Engineer: The target is phosphoribosyl-ATP pyrophosphohydrolase from a prokaryotic dsDNA virus, with this sequence: MATREERVAEFHKAGDNGTVTSGGSLSLYVDCFSEELAEFNEAMADYITDPSEESRANLVKEWADAAYTLSALAYFFEIDGEEAFTRVADNNMTKVGADGKVTKREDGKILKPEGYVKANMKGL

The starting design is a 68-residue minibinder: SLISIAKRILYNLRAQLIYRIERYANEAGGDGDDDDDDDDDDSSAGRRRRALRQLRRVRRKLARLENQ

Predicted starting complex, target first:
Amino acid sequence: MATREERVAEFHKAGDNGTVTSGGSLSLYVDCFSEELAEFNEAMADYITDPSEESRANLVKEWADAAYTLSALAYFFEIDGEEAFTRVADNNMTKVGADGKVTKREDGKILKPEGYVKANMKGL
Amino acid sequence: SLISIAKRILYNLRAQLIYRIERYANEAGGDGDDDDDDDDDDSSAGRRRRALRQLRRVRRKLARLENQ
Repeated sequence: MATREERVAEFHKAGDNGTVTSGGSLSLYVDCFSEELAEFNEAMADYITDPSEESRANLVKEWADAAYTLSALAYFFEIDGEEAFTRVADNNMTKVGADGKVTKREDGKILKPEGYVKANMKGL
Repeated sequence: SLISIAKRILYNLRAQLIYRIERYANEAGGDGDDDDDDDDDDSSAGRRRRALRQLRRVRRKLARLENQ
């Protein structure tokens, strides 16, 4: 099954959209993402103040559009987005103890275990 | 509360929309044509029209929430 990053890259290759090394327009990618993120923000406010089948459907759509256009920026910058996400996700799971739970401070802050190491993104 | 969270989201969104509308106006350099409902319009004029419509929606929603 193709990943989300692979699907976004395939579409942008088909459109002959440029990248950071091939002279693509960063402004166009940024504007697309900014617009979809704005729609997702509005959808969140709509759903939490007026939950309905319609506001939920719009929330889901705008979430997907925001994620899609964020991955378009990964394509533009030639980021291996799937590997970057995997490293972040795996690193976050190192905060989970043997009991399957994280340790939290009284204010809800997730505490880092002894020996915790930040995710390394060098080479991506 | 959910209302206070929604207001915070919408205040931040309003500020972003105002900035984008001004930026797009400076880039467009004049009148666009009458294709004002085309969501595929990647021009600054197209993006400005959509941002203006969104700003009007956000202002109405904030007015309603501020009366609660």

Where does it sit?

Analyst: Its two helices lie against a helical stretch of the target, where acidic D31, E35, E39, E42 and D46 mix with nonpolar A38, A45 and I48. All structures and outcomes here are computational predictions, not measurements. Each step edits the parent sequence, the best design up to that point, and is compared with it.

Engineer: What does R57Q+L65E do, in the binder's second helix?

Analyst: It underperforms badly in silico. R57 forms salt bridges with the target's E39 and E42, and L65 rests against its T49. After the edits, the model cannot place the binder reliably. Removing a positive charge and adding a negative one probably suits this acidic surface poorly, though their effects can't be separated.

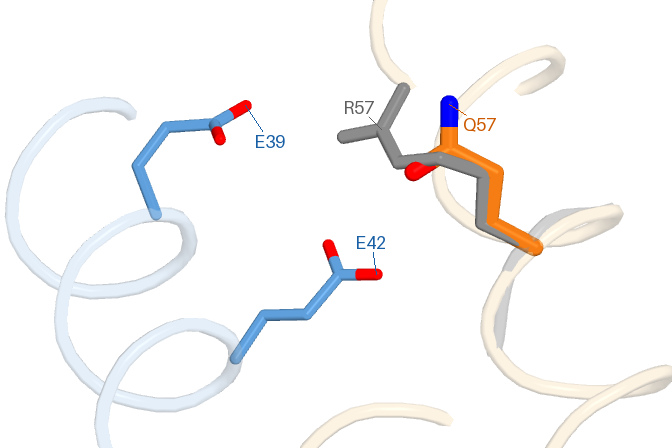
R57Q beside the target's E39 and E42, with the old side chain gray, the new one orange and target residues blue. The close-ups each come from a single predicted structure, whose polar contacts are dashed; the text follows the consensus of the predictions, so the two can differ.

Engineer: And L2N, at the start of the first helix?

Analyst: That is predicted to strengthen binding. Leucine only grazes the target's I48, whereas asparagine settles against it and hydrogen-bonds to its backbone. The amide offers a polar link that leucine cannot make, which likely explains the gain. L2N enters the parent sequence.

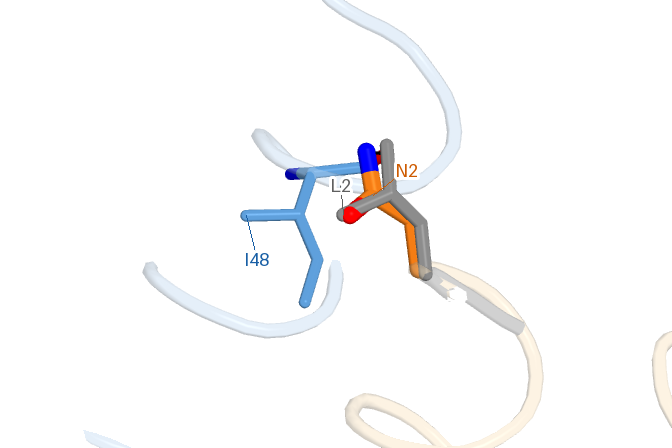
L2N with the target's I48.

Engineer: What about S44Y, in the second helix?

Analyst: Predicted binding is about the same. Serine has no lasting contact, while tyrosine reaches far enough to hydrogen-bond to the target's S27 and D31. The binder's R20 and Y24 also gain contacts, though its R47 stops leaning on the target's D31. The extra bonds bring no clear benefit, and S44 stays.

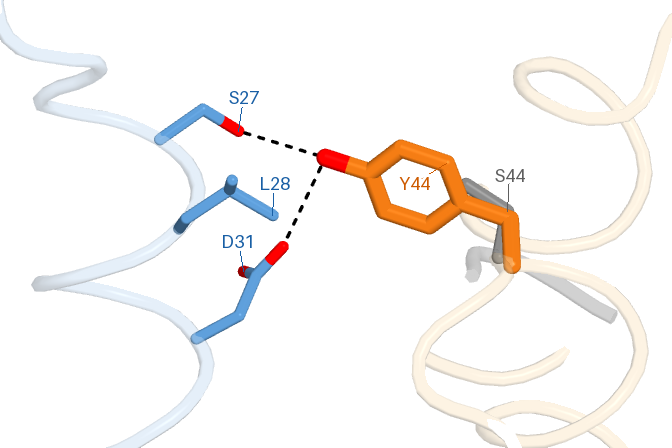
S44Y with the target's S27, L28 and D31.

Engineer: How does L13M+Q54I fare, with an edit in each helix?

Analyst: By the model, it is far less likely to bind. In the parent sequence, L13 and Q54 both touch the target's A38, with L13 also against E42 and Q54 hydrogen-bonded to E42 and the A38 backbone. The variant has no dependable placement. Isoleucine cannot make those side-chain bonds and methionine changes the nonpolar shape, so either could be responsible.

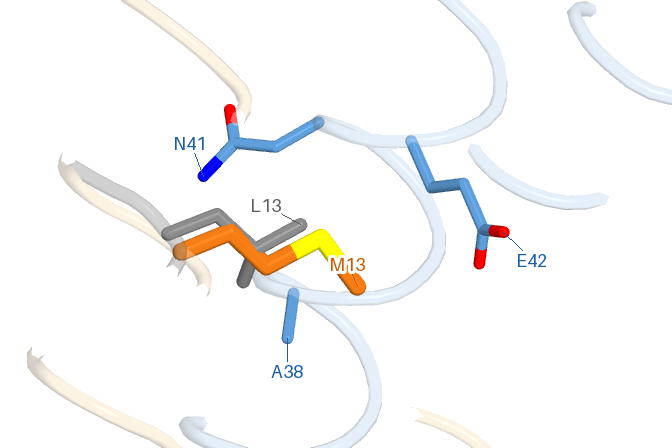
L13M with the target's A38, N41 and E42.

Engineer: What happens with L10A+D42L, in the first helix and the loop?

Analyst: The pair is predicted to weaken binding. L10 covers the target's A45, a contact the shorter alanine loses. Binder position 42 just skims the target's L28 and C32 with either side chain. Elsewhere, the binder's I9, R57 and K61 pick up contacts, but K61 loses its salt bridge to the target's E42. That loss and the smaller side chain at 10 are both plausible causes.

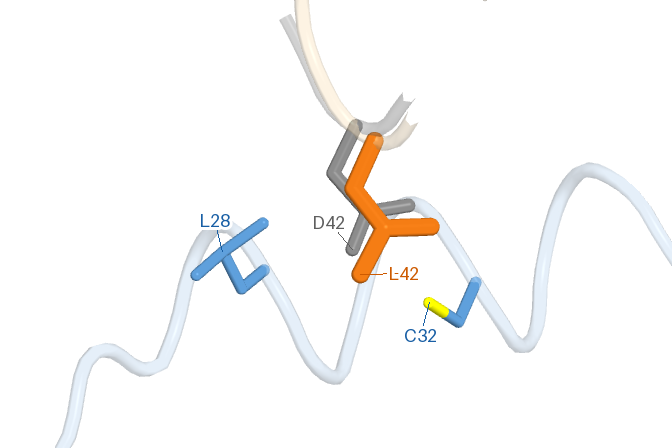
The binder's D42L with the target's L28 and C32.

Engineer: And N2L+I9L, both in the first helix?

Analyst: It underperforms in silico. Restoring leucine at 2 gives up the backbone hydrogen bond to the target's I48, while leucine at 9 shifts from the target's N41 to M44 and A45. Since L2N helps on its own, reversing it could account for the drop, leaving the effect of I9L uncertain.

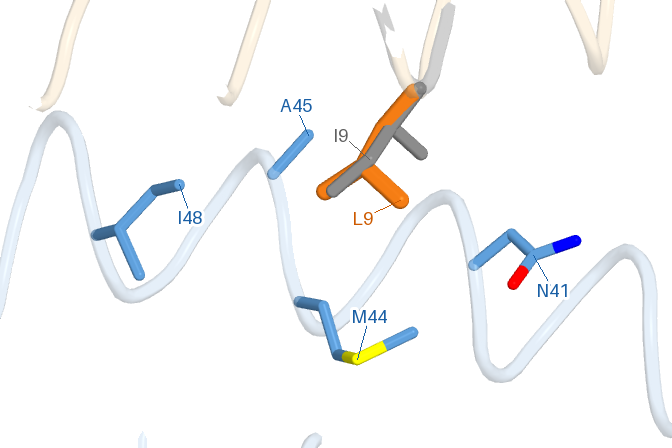
I9L with the target's N41, M44, A45 and I48.

Engineer: What does the model make of R57G+K61R?

Analyst: It predicts much weaker binding. Glycine has no side chain to replace R57's salt bridges to the target's E39 and E42, and it tends to destabilize helices. Arginine at 61 keeps lysine's bridge to the target's D46 but not to E42. Together, the edits leave E42 without its positive partners, a likely source of the loss.

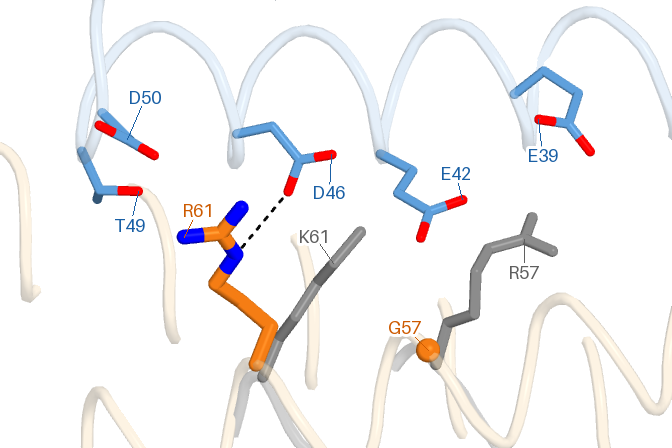
K61R and R57G with the target's E39, E42, D46, T49 and D50.

Engineer: How about I5L+N26R, in the first helix?

Analyst: This pair outperforms the parent sequence in silico, and both edits are carried forward. Leucine lies against the target's I48 just as isoleucine does, and binder position 26 makes no regular contact before or after. The contacts don't explain the gain. Leucine's greater helix preference or arginine's charge near an acidic target might contribute.

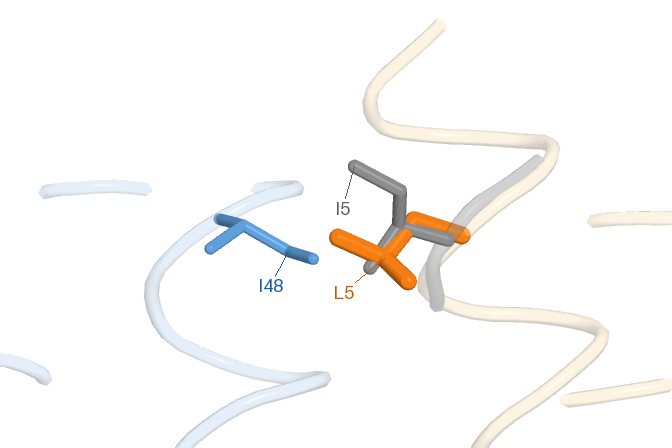
I5L with the target's I48.

Engineer: What comes of L13P+K61Q?

Analyst: The design becomes far less likely to bind, by the model, which finds no convincing arrangement for the complex. L13 normally lies against the target's A38 and E42, and proline probably disrupts the first helix there. Glutamine lacks the charge behind K61's salt bridges to the target's E42 and D46. Either edit could do the damage.

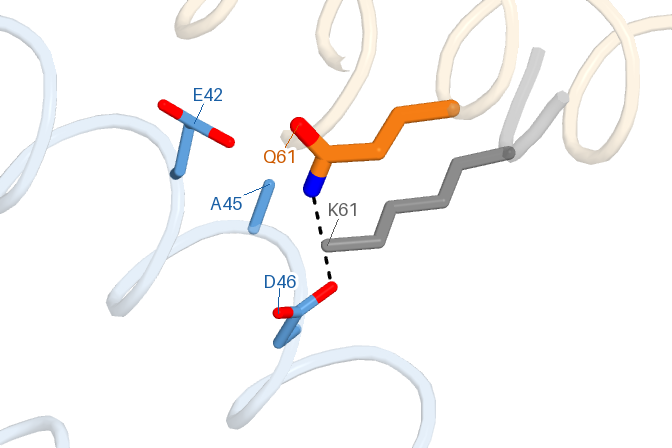
K61Q with the target's E42, A45 and D46.

Engineer: And I9K+L13F, a helical turn apart?

Analyst: They are predicted to weaken binding sharply. Lysine keeps the contact with the target's N41 and adds M44, while phenylalanine keeps A38 and E42 and adds E39. Other contacts appear too, but the binder's N2 lets go of the target's I48, and R47 no longer rests on D31. The larger side chains may shift the binder enough to loosen both ends of the interface.

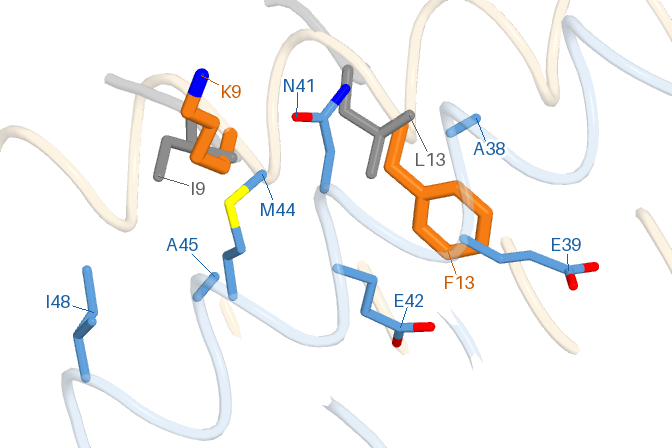
L13F and I9K with the target's A38, E39, N41, E42, M44, A45 and I48.

Engineer: What does L5E do by itself?

Analyst: It underperforms in silico. Glutamate still touches the target's I48, but sets a charge against a nonpolar side chain, on a target that is already acidic. That probably suits the spot less well than leucine or isoleucine. Farther along, the binder's Y24 gains contact with the target's D31, and R20 loses contact with E35.

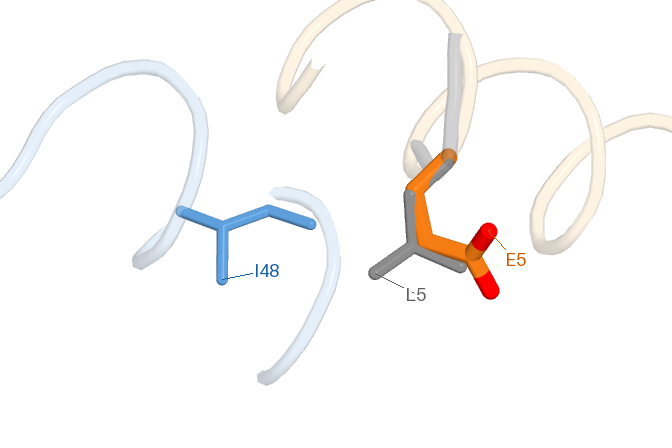
L5E with the target's I48.

Engineer: And R47Q, in the second helix?

Analyst: The model makes it less likely to bind. Arginine lies along the target's D31, C32 and E35 and forms a salt bridge with E35. Glutamine keeps only D31, now with a hydrogen bond, and the binder's L65 also slips off the target's T49. A shorter, neutral side chain apparently cannot replace arginine's reach and charge.

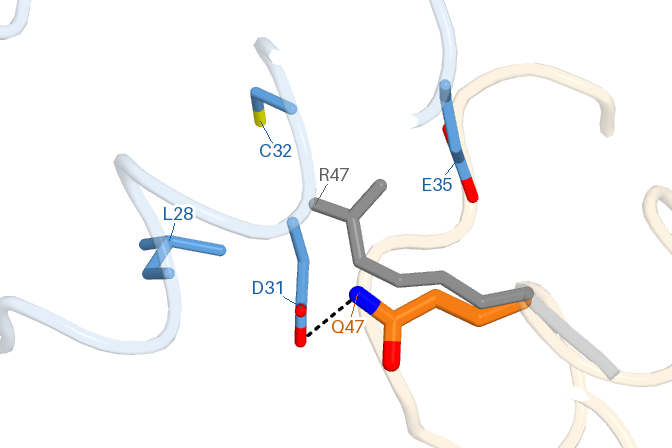
R47Q with the target's L28, D31, C32 and E35.

Engineer: Where does R50W+K61Y come out?

Analyst: It underperforms by a wide margin in silico, with no trustworthy bound structure. R50 pairs with the target's E35, and K61 with its E42 and D46. Bulky, uncharged rings cannot form those salt bridges, so lost charge, poor fit or both may be at work.

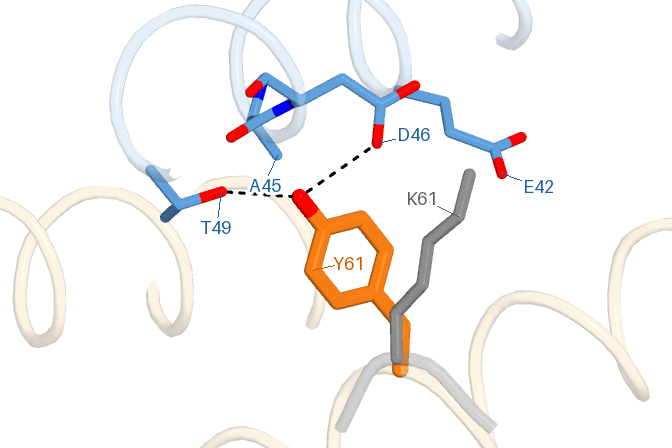
K61Y with the target's E42, A45, D46 and T49.

Engineer: What about L13Y alone?

Analyst: Binding is predicted to weaken greatly. Tyrosine touches the target's A38 and E42 as leucine does, and the binder's I9 gains the target's A45. But on the second helix, R47 loses its D31 contact and E35 salt bridge, and Q54 loses its bond to the A38 backbone. The ring seems to displace its neighbors. Methionine, proline and phenylalanine at 13 also appear in much poorer designs, suggesting that leucine's shape matters, though only tyrosine is tried alone.

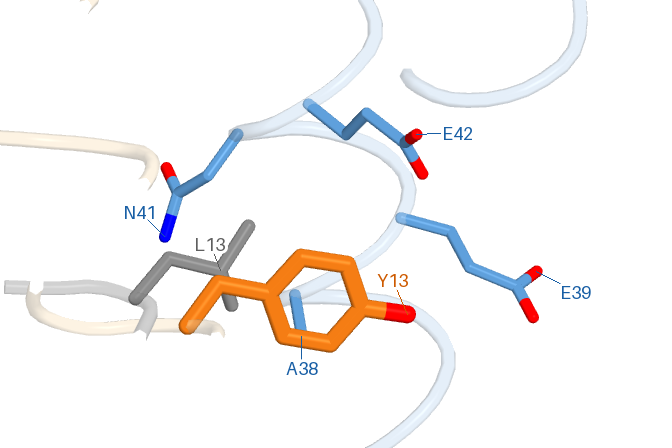
L13Y with the target's A38, E39, N41 and E42.

Engineer: And A28D, at the end of the binder's first helix?

Analyst: It performs about equally in silico. Neither alanine nor aspartate holds any contact with the target, so the added negative charge is probably too distant to matter. The parent sequence keeps alanine.

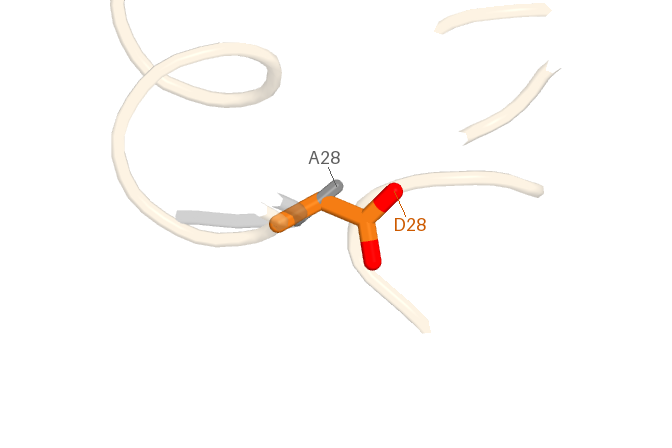
The binder's A28D, with no target residue close enough to be drawn.

Engineer: What does Q54R do?

Analyst: It is far less likely to bind, by the model. Arginine gains a salt bridge with the target's E39, but gives up glutamine's contact with A38 and its hydrogen bonds to the A38 backbone and E42. The binder's R20 also leaves the target's E35. Even on an acidic surface, glutamine's fit seems worth more here than another positive charge.

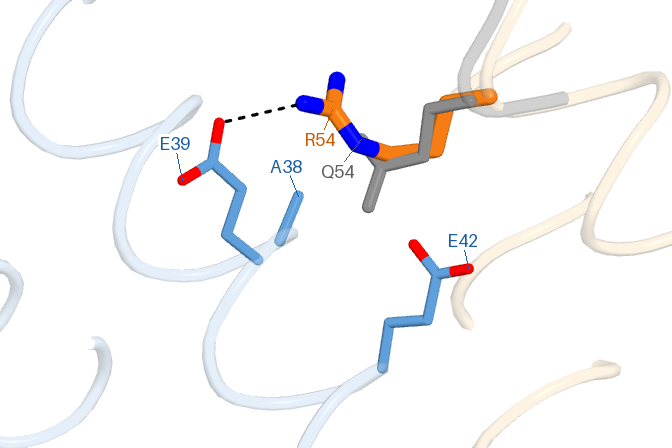
Q54R with the target's A38, E39 and E42.

Engineer: How does R48H+N67A compare?

Analyst: Predicted binding is essentially unchanged, and neither edit is kept. Both second-helix positions stay clear of the target, while the binder's R50 gains a close contact with the target's E35 and R20 loses one. Unlike its neighbor R47, the binder's R48 has no target partner, which may be why it can be replaced.

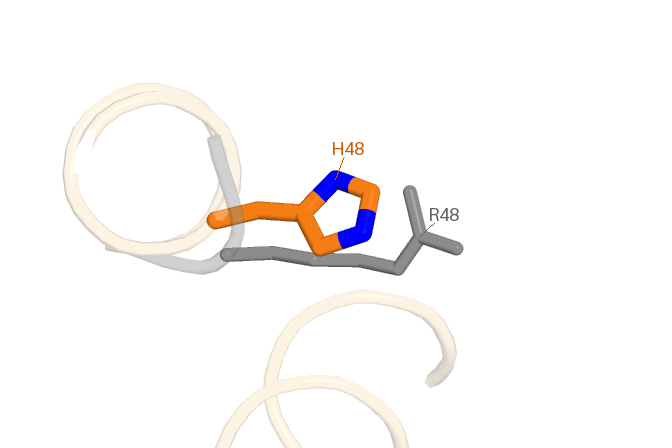
The binder's R48H, with no target residue near enough to be drawn.

Engineer: And D39G+S43V, in the loop and at the start of the second helix?

Analyst: These edits are predicted to strengthen binding, and both join the parent sequence. Binder position 39 stays out of contact, while valine at 43 brushes the target's L28, which serine does not. So light a touch explains little. Removing a negative charge from the acidic loop may also reduce repulsion from the target, but neither edit can be credited alone.

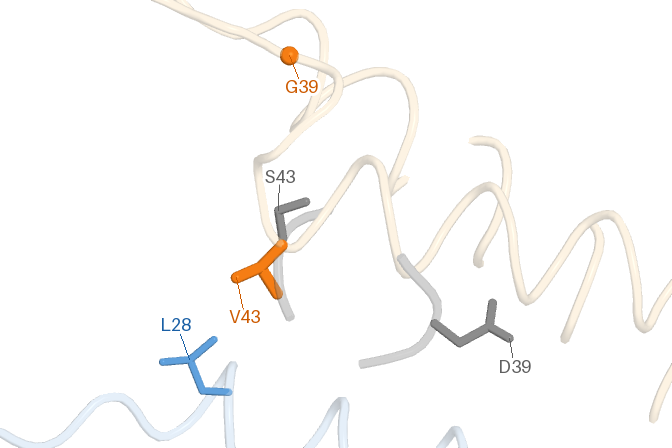
The binder's S43V and D39G with the target's L28.

Engineer: Which design is best overall?

Analyst: The one carrying L2N+I5L+N26R+D39G+S43V, which far outperforms the start in silico and has a confidently predicted interface: SNISLAKRILYNLRAQLIYRIERYAREAGGDGDDDDDDGDDDVSAGRRRRALRQLRRVRRKLARLENQ

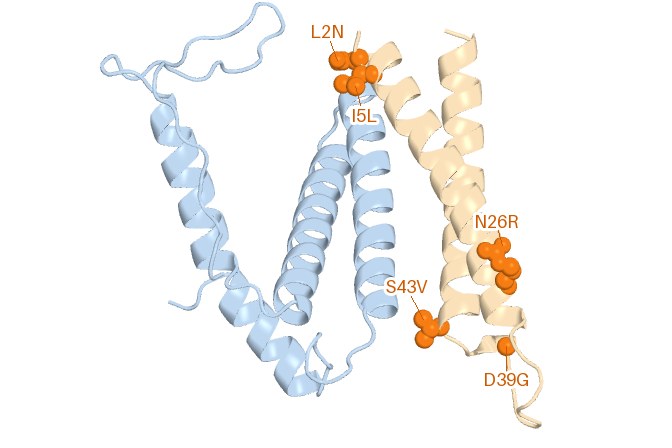
The final complex, with the target pale blue, the binder pale orange and side chains that differ from the start as orange spheres.

Engineer: So what does this target want from a binder?

Analyst: On the first helix, the predictions favor asparagine at 2 for the backbone of the target's I48, and aliphatic side chains at 5, 6, 9, 10 and 13 along its I48, A45, N41 and A38. Leucine looks particularly well suited to 13.

On the second helix, they favor positive charges with specific partners: R47 and R50 for the target's E35, R57 for E39 and E42, and K61 for E42 and D46. R47 has the clearest support, since the others change only in pairs. Among these charges, position 54 favors neutral glutamine, bonded to the target's A38 backbone and E42.

They disfavor an aromatic ring at 13, an acid at 5, arginine at 54 and the loss of those salt bridges. Throughout, they favor preserving how both helices fit over adding contacts that cost established ones.